Target, a PB1 domain-containing protein from Paniceae (the sequence may be one domain of it): MDPNSTFLVKVKLFGNPTRKELKPVEFDKVIDCDLINFMDFIQSIVDQYPPGYLEVAHIQYYDEELKTFPEVECDKDLMSMFAKHGQTKVVLMFIQYCHHLNHMSVSVSGTIMFKTSLEA

Starting design, a 64-residue minibinder: ESPLDRLERTLMANIKLFKDKIRELEAEQAREASVETAYDLKMTHRFLKASQQGLKAVRAAKAQ

Computed backbone of the complex, before any changes:
Amino acid sequence: MDPNSTFLVKVKLFGNPTRKELKPVEFDKVIDCDLINFMDFIQSIVDQYPPGYLEVAHIQYYDEELKTFPEVECDKDLMSMFAKHGQTKVVLMFIQYCHHLNHMSVSVSGTIMFKTSLEA
Amino acid sequence: ESPLDRLERTLMANIKLFKDKIRELEAEQAREASVETAYDLKMTHRFLKASQQGLKAVRAAKAQ
Repeated sequence: MDPNSTFLVKVKLFGNPTRKELKPVEFDKVIDCDLINFMDFIQSIVDQYPPGYLEVAHIQYYDEELKTFPEVECDKDLMSMFAKHGQTKVVLMFIQYCHHLNHMSVSVSGTIMFKTSLEA
Repeated sequence: ESPLDRLERTLMANIKLFKDKIRELEAEQAREASVETAYDLKMTHRFLKASQQGLKAVRAAKAQ
């Protein structure tokens, strides 16, 4: 409840991109950054909006200063996101569910690197 | 159909899907720019690249 550590996280959640057009699910979360960690944050979303079979989540936010979409993969990334929004207290977050075979390799947060039998 | 043949066919279908979606999103961004469309476009390009890399790897595995 501390207004100095309380953030409005506006979420747009996209389902599997290989499905026919699905509108993103939009919802807000009011978060005290001193009381939240990454796994609890994601679990609360997954509990309400479960991913499909063999799907993983890409979690990103909009960095208005850089016009980029940084990844959030751990507590450090989540805290960096909140620190960057310290003045506005409003974060625009994008979550994308996708099949793990389409979620190539550059992230370590439960992501399965695409591999071929050629390396064996 | 073998597992590798099925995977190849799926990747080819996904590549077509993502290319078509990129054209639609580019048209939408031209009509009305938005952060959401920019995100969707960026992610769709990433998925296209991953599918193309996967297809190349599957075809290499089948050639062995």

The site combined a strand surface of the target, including K12, F14, H58, Q60, F94 and Q96, with loop residues such as P17, T18 and F69 and the helical L101 and N102. The binder's helix 2 lay across the strands, while its helix 1 met the target's P17 and T18. All structures and binding effects described here were computed, and none was measured. Each trial was compared with the reference, the best design up to that point, and replacements always refer to the binder.

## Trial 1: N14H, Y39W

The binder's N14 grazed target T18, while its Y39 rested against target F14, Q60, F69 and F94 and hydrogen-bonded to Q60. By the model, the variant was about as likely to bind as the starting design, which remained the reference. H14 packed against T18, and W39 kept the aromatic contacts and the hydrogen bond while reaching Q96. The pose shifted, and binder E36 stopped packing against target K12. A larger ring seemed to fit at 39, with some rearrangement.

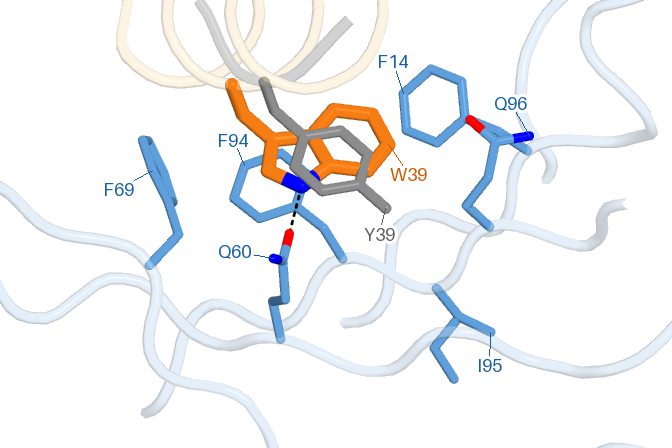
Y39W beside target F14, Q60, F69, F94 and Q96, with the old side chain gray, the new one orange and the target's residues blue. In every panel, a dashed line is a polar contact in that particular model; some don't hold up in repeat predictions, and the text doesn't count them.

## Trial 2: A50N

A50, on binder helix 2, sat against target M104. This replacement made the design more likely to bind, by the model, and it became the reference. N50 only brushed target N102, S105 and V106, so its contacts did not explain the gain. In later models its amide hydrogen-bonded to the nearby target backbone, something alanine's side chain cannot do.

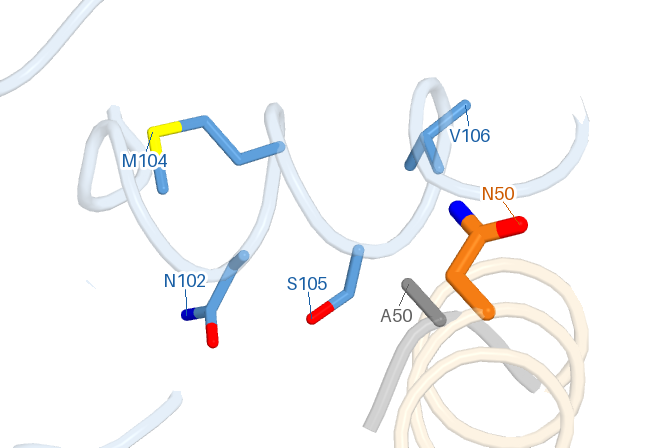
A50N with target N102, M104, S105 and V106.

## Trial 3: A38V, Y39I

Binder A38 lightly touched target F69, and neighboring Y39 lay among target F14, Q60, F69 and F94. The model rated this pair far less likely to bind and could not place the binder reliably. Isoleucine lacks the flat ring that suits those aromatic neighbors, a plausible cause, although the bulkier valine at 38 may have contributed.

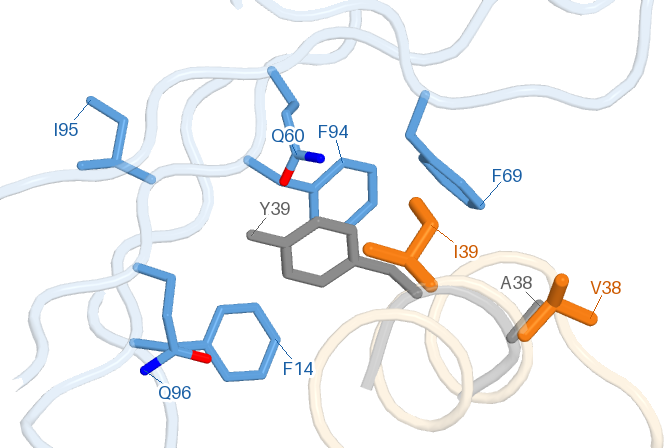
Y39I and A38V laid onto the earlier design's pose, with target F14, Q60, F69 and F94.

## Trial 4: D40R, K42H

On helix 2, D40 contacted target F14 and K42 contacted target F69. The variant was more likely to bind in the model, and both replacements joined N50 in the reference. R40 kept the F14 contact and added a salt bridge to target E21, while H42 stayed against F69. Turning a negative charge positive near a glutamate probably helped, but neither replacement was tested alone.

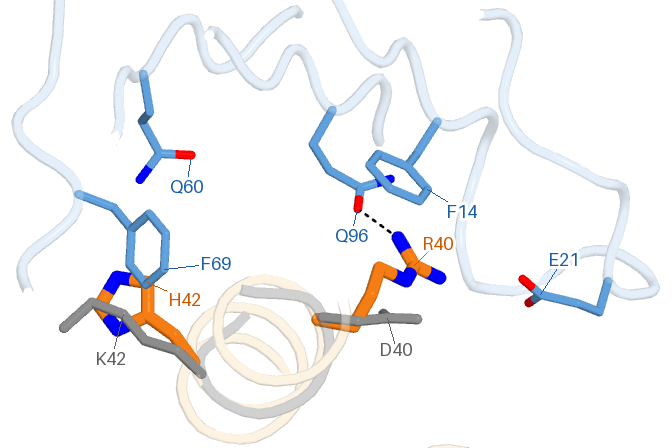
D40R and K42H with target F14, E21, Q60 and F69.

## Trial 5: F18L, E36Y, R40F, A57N

Binder F18 lay against target P17 and T18. E36 and R40 both touched target F14 and formed salt bridges to K12 and E21, respectively, while A57 had no lasting contact. Binding was far less likely by the model, which found no dependable pose. Removing both bridging charges and the ring at 18 may have cost too much at once, but the individual effects could not be separated.

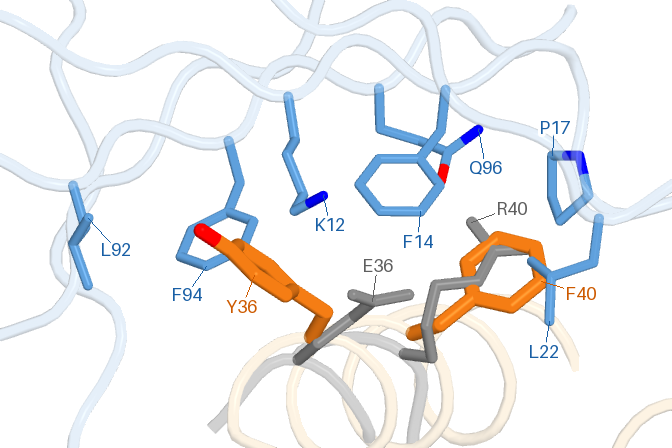
E36Y and R40F with target K12, F14, P17, F94 and Q96.

## Trial 6: E36F, A38V, Y39W, R46K

Binder E36 and R46 paired with target K12 and E71, A38 grazed target F69, and Y39 sat in the target's aromatic patch. Together the replacements left the design much less likely to bind, by the model. F36, V38 and W39 all packed against the target, but both salt bridges disappeared and the pose moved. Binder F18 also lost target T18, and N50 lost a hydrogen bond to the backbone of target N102. The added bulk may have pushed the helices out of position.

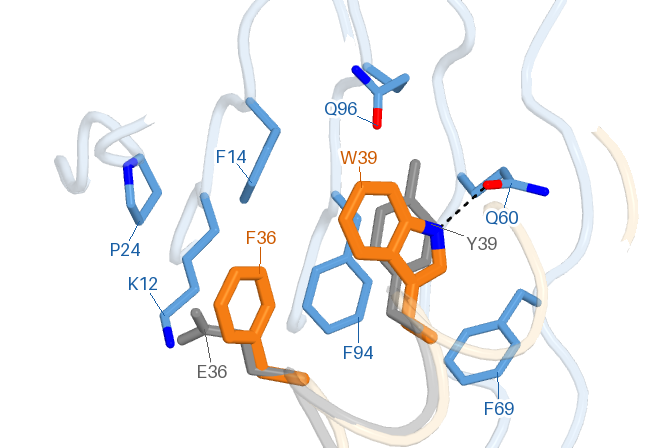
Y39W and E36F with target K12, F14, P24, Q60, F69 and F94.

## Trial 7: G54V

G54, late in binder helix 2, made only glancing contact with target V106. The modelled likelihood of binding was essentially unchanged, and the reference stayed. V54 also just brushed V106, although binder L11 now packed against target L101. This position appeared too peripheral for a larger side chain to matter.

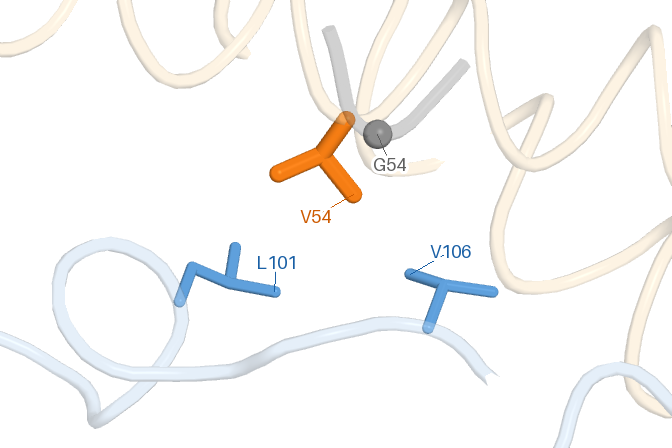
G54V with target L101 and V106.

## Trial 8: M43Q

Binder M43 rested against H58 on the target's strand surface. With glutamine there, the design was less likely to bind, by the model. Q43 hydrogen-bonded to target H58 and Q60 in place of that packing. An amide must shed water to enter an interface, and these bonds probably did not repay that cost and the loss of methionine's nonpolar contact.

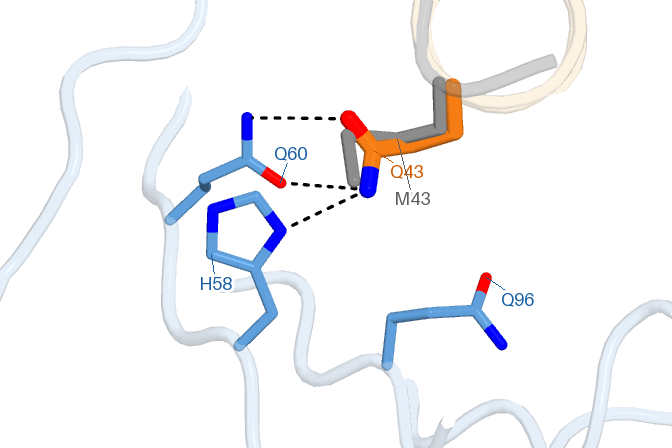
M43Q with target H58, Q60 and Q96.

## Trial 9: L7I, E36S, A38G, N50R

Binder L7 and A38 lightly touched target L101 and F69, E36 paired with target K12, and N50 hydrogen-bonded to the backbone of target N102. The model judged the variant less likely to bind. I7 lost its contact, S36 traded the salt bridge for a hydrogen bond, G38 still grazed F69, and R50 merely skimmed target residues 102 to 105. Several small losses may have added up, and glycine also tends to destabilize a helix.

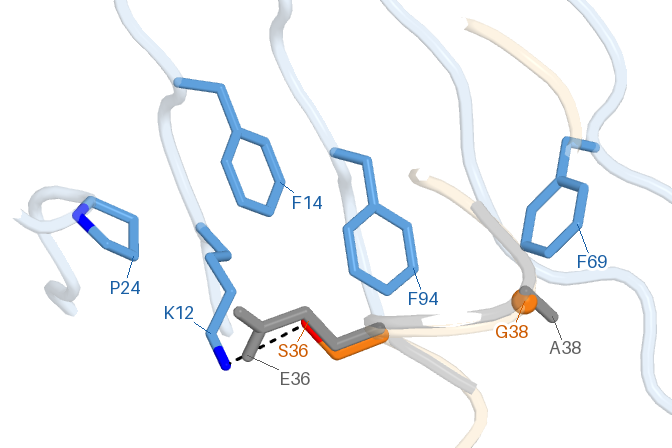
E36S and A38G with target K12, F14, P24, F69 and F94.

## Trial 10: F18Q, K21R, E36A, A38Q

Binder F18 covered target P17 and T18, and K21 hydrogen-bonded to the P17 backbone. E36 paired with target K12, and A38 brushed target F69. This set was far less likely to bind in the model. R21 kept the backbone bond and Q38 packed against F69, but Q18 only grazed target N102 and A36 touched K12 without a polar interaction. The losses at 18 and 36 were the likeliest causes.

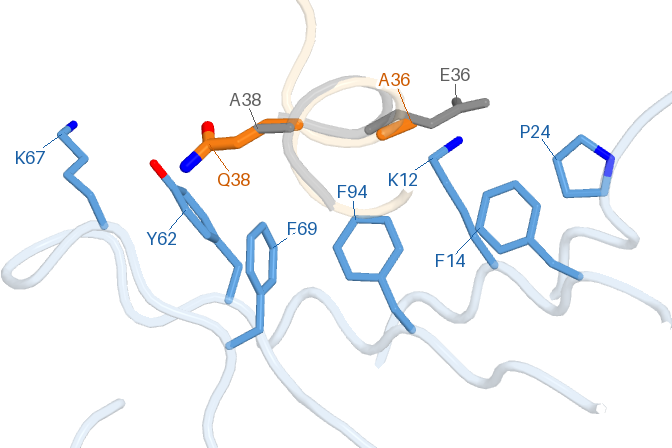
E36A and A38Q with target K12, F14, Y62, F69 and F94.

## Trial 11: L11Y, F18W

On binder helix 1, L11 had no consistent target contact and F18 lay against target P17 and T18. By the model, binding was about as likely as before, so neither replacement was kept. Y11 grazed target L101, and W18 took over phenylalanine's contacts. Elsewhere, binder H42 gained a hydrogen bond to target Q60 and M43 reached Q96. Either ring seemed able to cover the proline-containing loop.

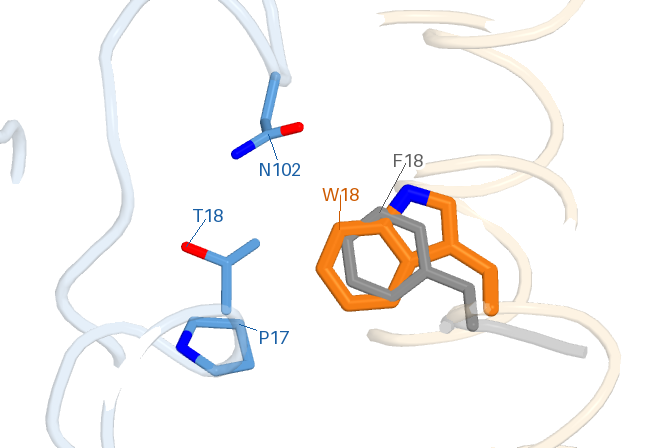
F18W with target P17, T18 and N102.

## Trial 12: K21S, T37V, N50A, Q53R

Binder K21 and N50 hydrogen-bonded to the target backbone at P17 and N102. T37 made no regular contact, and Q53 skimmed target S105 and V106. The model saw little difference in the likelihood of binding, and the reference stood. Both hydrogen bonds were lost, A50 grazed target M104, and the other new residues had no stable contact. Given the earlier gain from A50N, the contacts left this result unexplained, and they cautioned against treating N50 as essential.

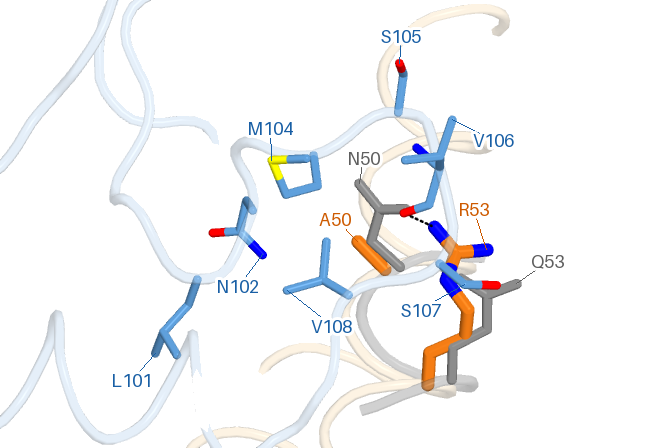
N50A and Q53R with target N102, M104, S105 and V106.

## Trial 13: L7N, N14F, E36F, F47I

Binder L7 brushed target L101, and N14 brushed target T18 and N102. E36 paired with target K12, while F47 spanned target P17, Q96, C98 and N102. The design became much less likely to bind, by the model. Helix 1 gained packing, with N7, T10 and L11 against L101 and F14 against T18, H99 and N102. However, F36 could form no salt bridge and I47 retained only N102. Gains at the edge apparently could not offset these losses on helix 2.

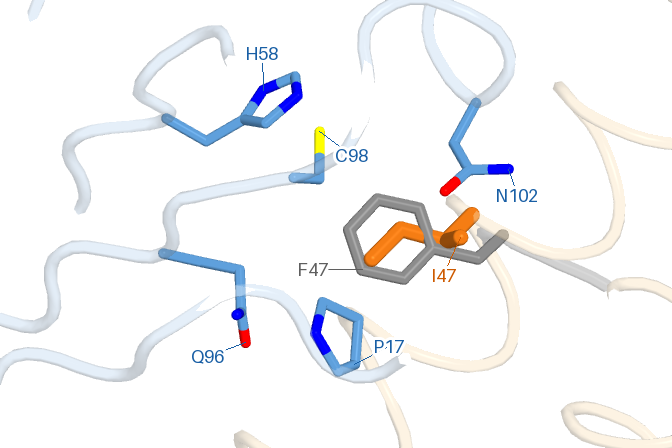
F47I with target P17, H58, Q96, C98 and N102.

## Trial 14: L11Y, N14Y, F18W, A38S

Binder L11 had no consistent contact, N14 grazed target T18 and N102, F18 covered target P17 and T18, and A38 grazed target F69. The model found this variant more likely to bind, and all four replacements entered the reference. Y11 brushed target L101, Y14 packed against T18 and N102, W18 held the loop, and S38 settled against F69. Binder N50 now packed against N102 and hydrogen-bonded to the L101 backbone. Since L11Y and F18W together had been neutral, the gain probably required Y14, S38 or both.

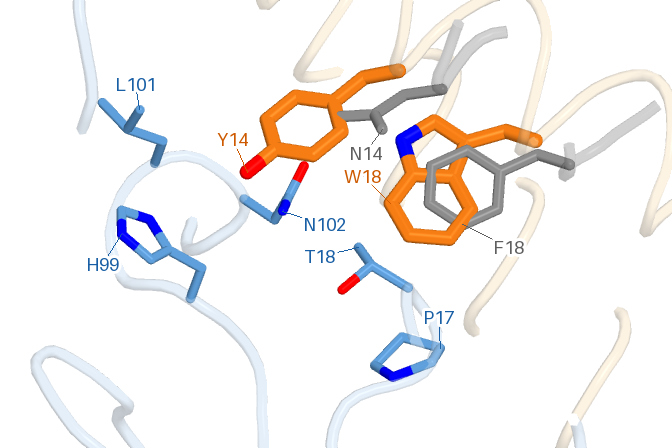
F18W and N14Y with target P17, T18, H99, L101 and N102.

## Trial 15: K21R, Y39F

Binder K21 hydrogen-bonded to the backbone of target P17. Y39 lay against target F14, Q60, F69, F94 and Q96, with a hydrogen bond to Q60. The modelled chance of binding barely moved, and the reference was retained. R21 only grazed target E21. F39 preserved all the packing without the hydrogen bond, and binder H42 bonded to Q60 instead. The ring at 39 therefore seemed more important than its hydroxyl.

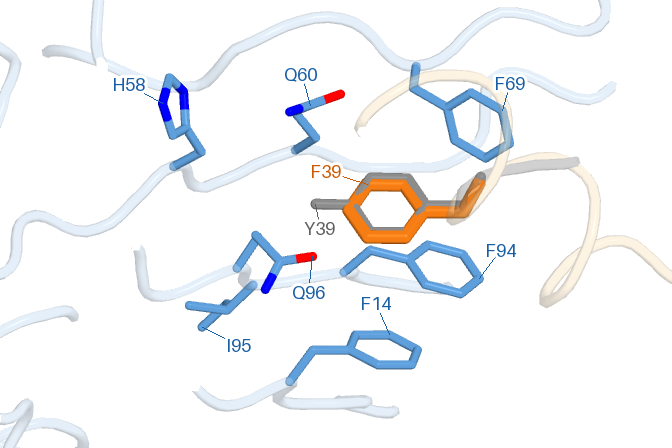
Y39F with target F14, Q60, F69, F94 and Q96.

## Trial 16: Y11R, Y14F, E36D, F47M

Binder Y11 brushed target L101, and Y14 packed against target T18 and N102. E36 touched target F14 and paired with K12, and F47 spanned target P17, Q96, C98 and N102. By the model, binding was far less likely. The pose shifted, R11 and binder L7 lost L101, the new F14 lost N102, and M47 lost C98 and N102. D36 kept the salt bridge but no longer touched target F14. Keeping that charge was thus not enough, and weaker packing around L101 and N102 was a plausible cause.

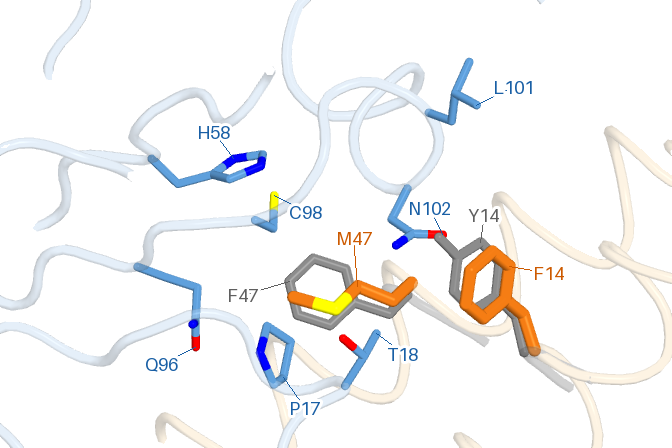
F47M and Y14F with target P17, T18, Q96, C98, L101 and N102.

## Trial 17: K21R, E36T

Binder K21 bonded to the backbone of target P17. E36 paired with target K12 and touched F14, but also sat near the like-charged target E26. The variant was about equally likely to bind in the model and was not carried forward. R21 kept the backbone bond and reached target L22, while T36 hydrogen-bonded to K12 and packed against F94. The salt bridge was dispensable here, perhaps because threonine offered both polar and nonpolar contact without repelling E26.

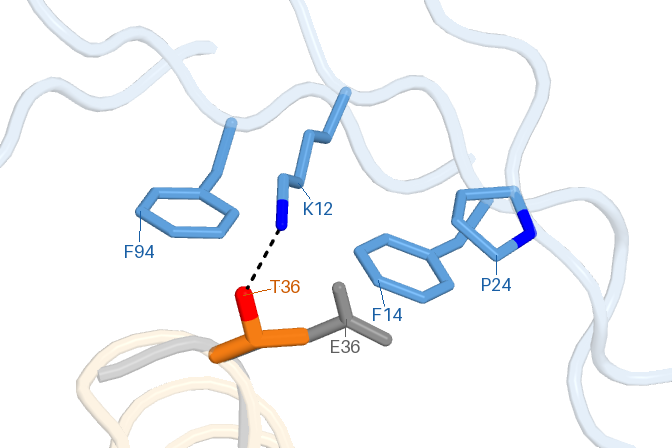
E36T with target K12, F14, P24 and F94.

## Trial 18: Y11G, R40V, R46N, V58R

Binder Y11 grazed target L101, R40 and R46 formed salt bridges to target E21 and E71, and V58 had no regular contact. The model rated the result less likely to bind. V40 still touched target F14, but both bridges were gone, and G11, N46 and R58 made no lasting contact. Binder L7, Y14 and N50 also lost interactions with target L101 and N102. The missing charges, or a helix 1 loosened by glycine, could have been responsible.

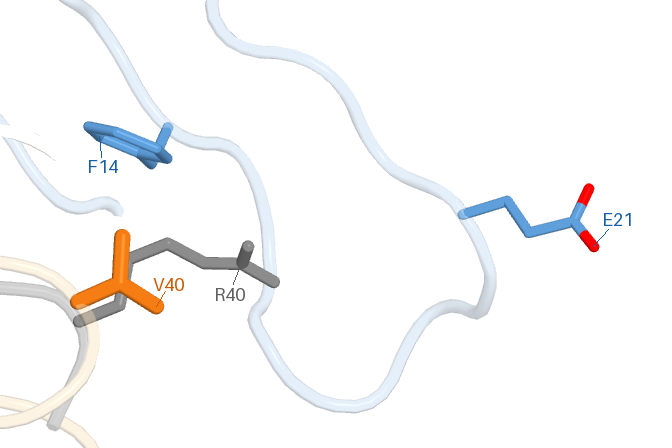
R40V with target F14 and E21.

## Trial 19: R46N, A57L

Binder R46 paired with target E71, and A57 lightly touched target I112. Binding was neither more nor less likely by the model to any clear degree, so the reference stayed. Neither N46 nor L57 kept a stable contact. The bridge to E71 appeared to add little, which pointed to the other replacements as the source of the decline in trial 18.

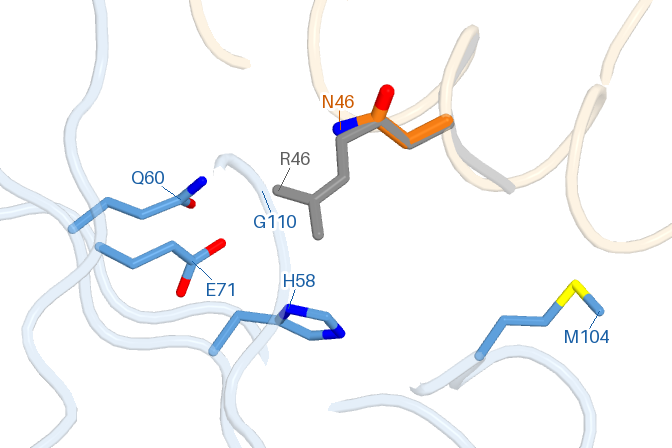
R46N with target H58, Q60, E71 and M104.

## The final design and what the target wants

The best design was that of trial 14, carrying L11Y, N14Y, F18W, A38S, D40R, K42H and A50N. By the model it was far more likely to bind than the starting design, and its interface was predicted with confidence.

Final design: ESPLDRLERTYMAYIKLWKDKIRELEAEQAREASVETSYRLHMTHRFLKNSQQGLKAVRAAKAQ

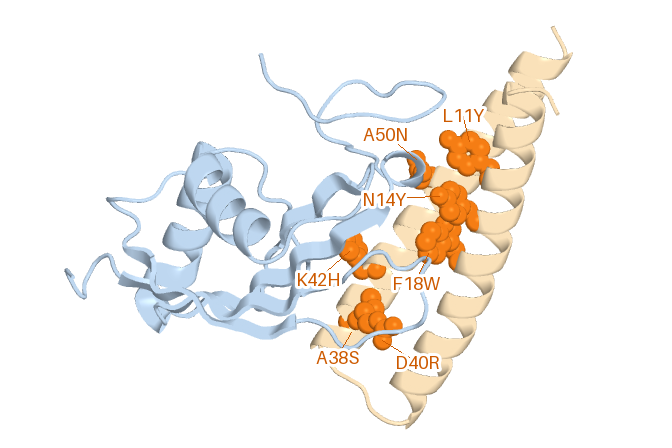
The whole final complex, with the target pale blue, the binder pale orange and the side chains that differ from the start as orange spheres.

The predictions favored a binder built around aromatic side chains. Position 39 accepted tyrosine, phenylalanine or tryptophan against target F14, F69 and F94, with binder V35 packed alongside. Phenylalanine or tryptophan at 18 covered target P17 and T18, and phenylalanine at 47 spanned P17, Q96, C98 and N102. Every variant that removed one of these rings fared far worse in the model, though always with other replacements present. Methionine at 43 was preferred to glutamine against target H58 in a direct comparison.

Around that core, the predictions favored arginine at 40 facing target E21, tyrosine at 14 against T18 and N102, and serine at 38 and histidine at 42 against F69, each introduced as part of a group. Asparagine at 50, near the backbone of target L101 and N102, helped on its own, although one variant did without it. Position 36 was best served by glutamate or threonine facing target K12, while positions 21, 46, 54 and 57 looked tolerant.

The computed results argued against non-aromatic residues at 18, 39 and 47, and against glutamine at 43. Aromatic residues at 36 and valine at 38 also warranted caution, since they appeared only in combinations predicted to be far less likely to bind.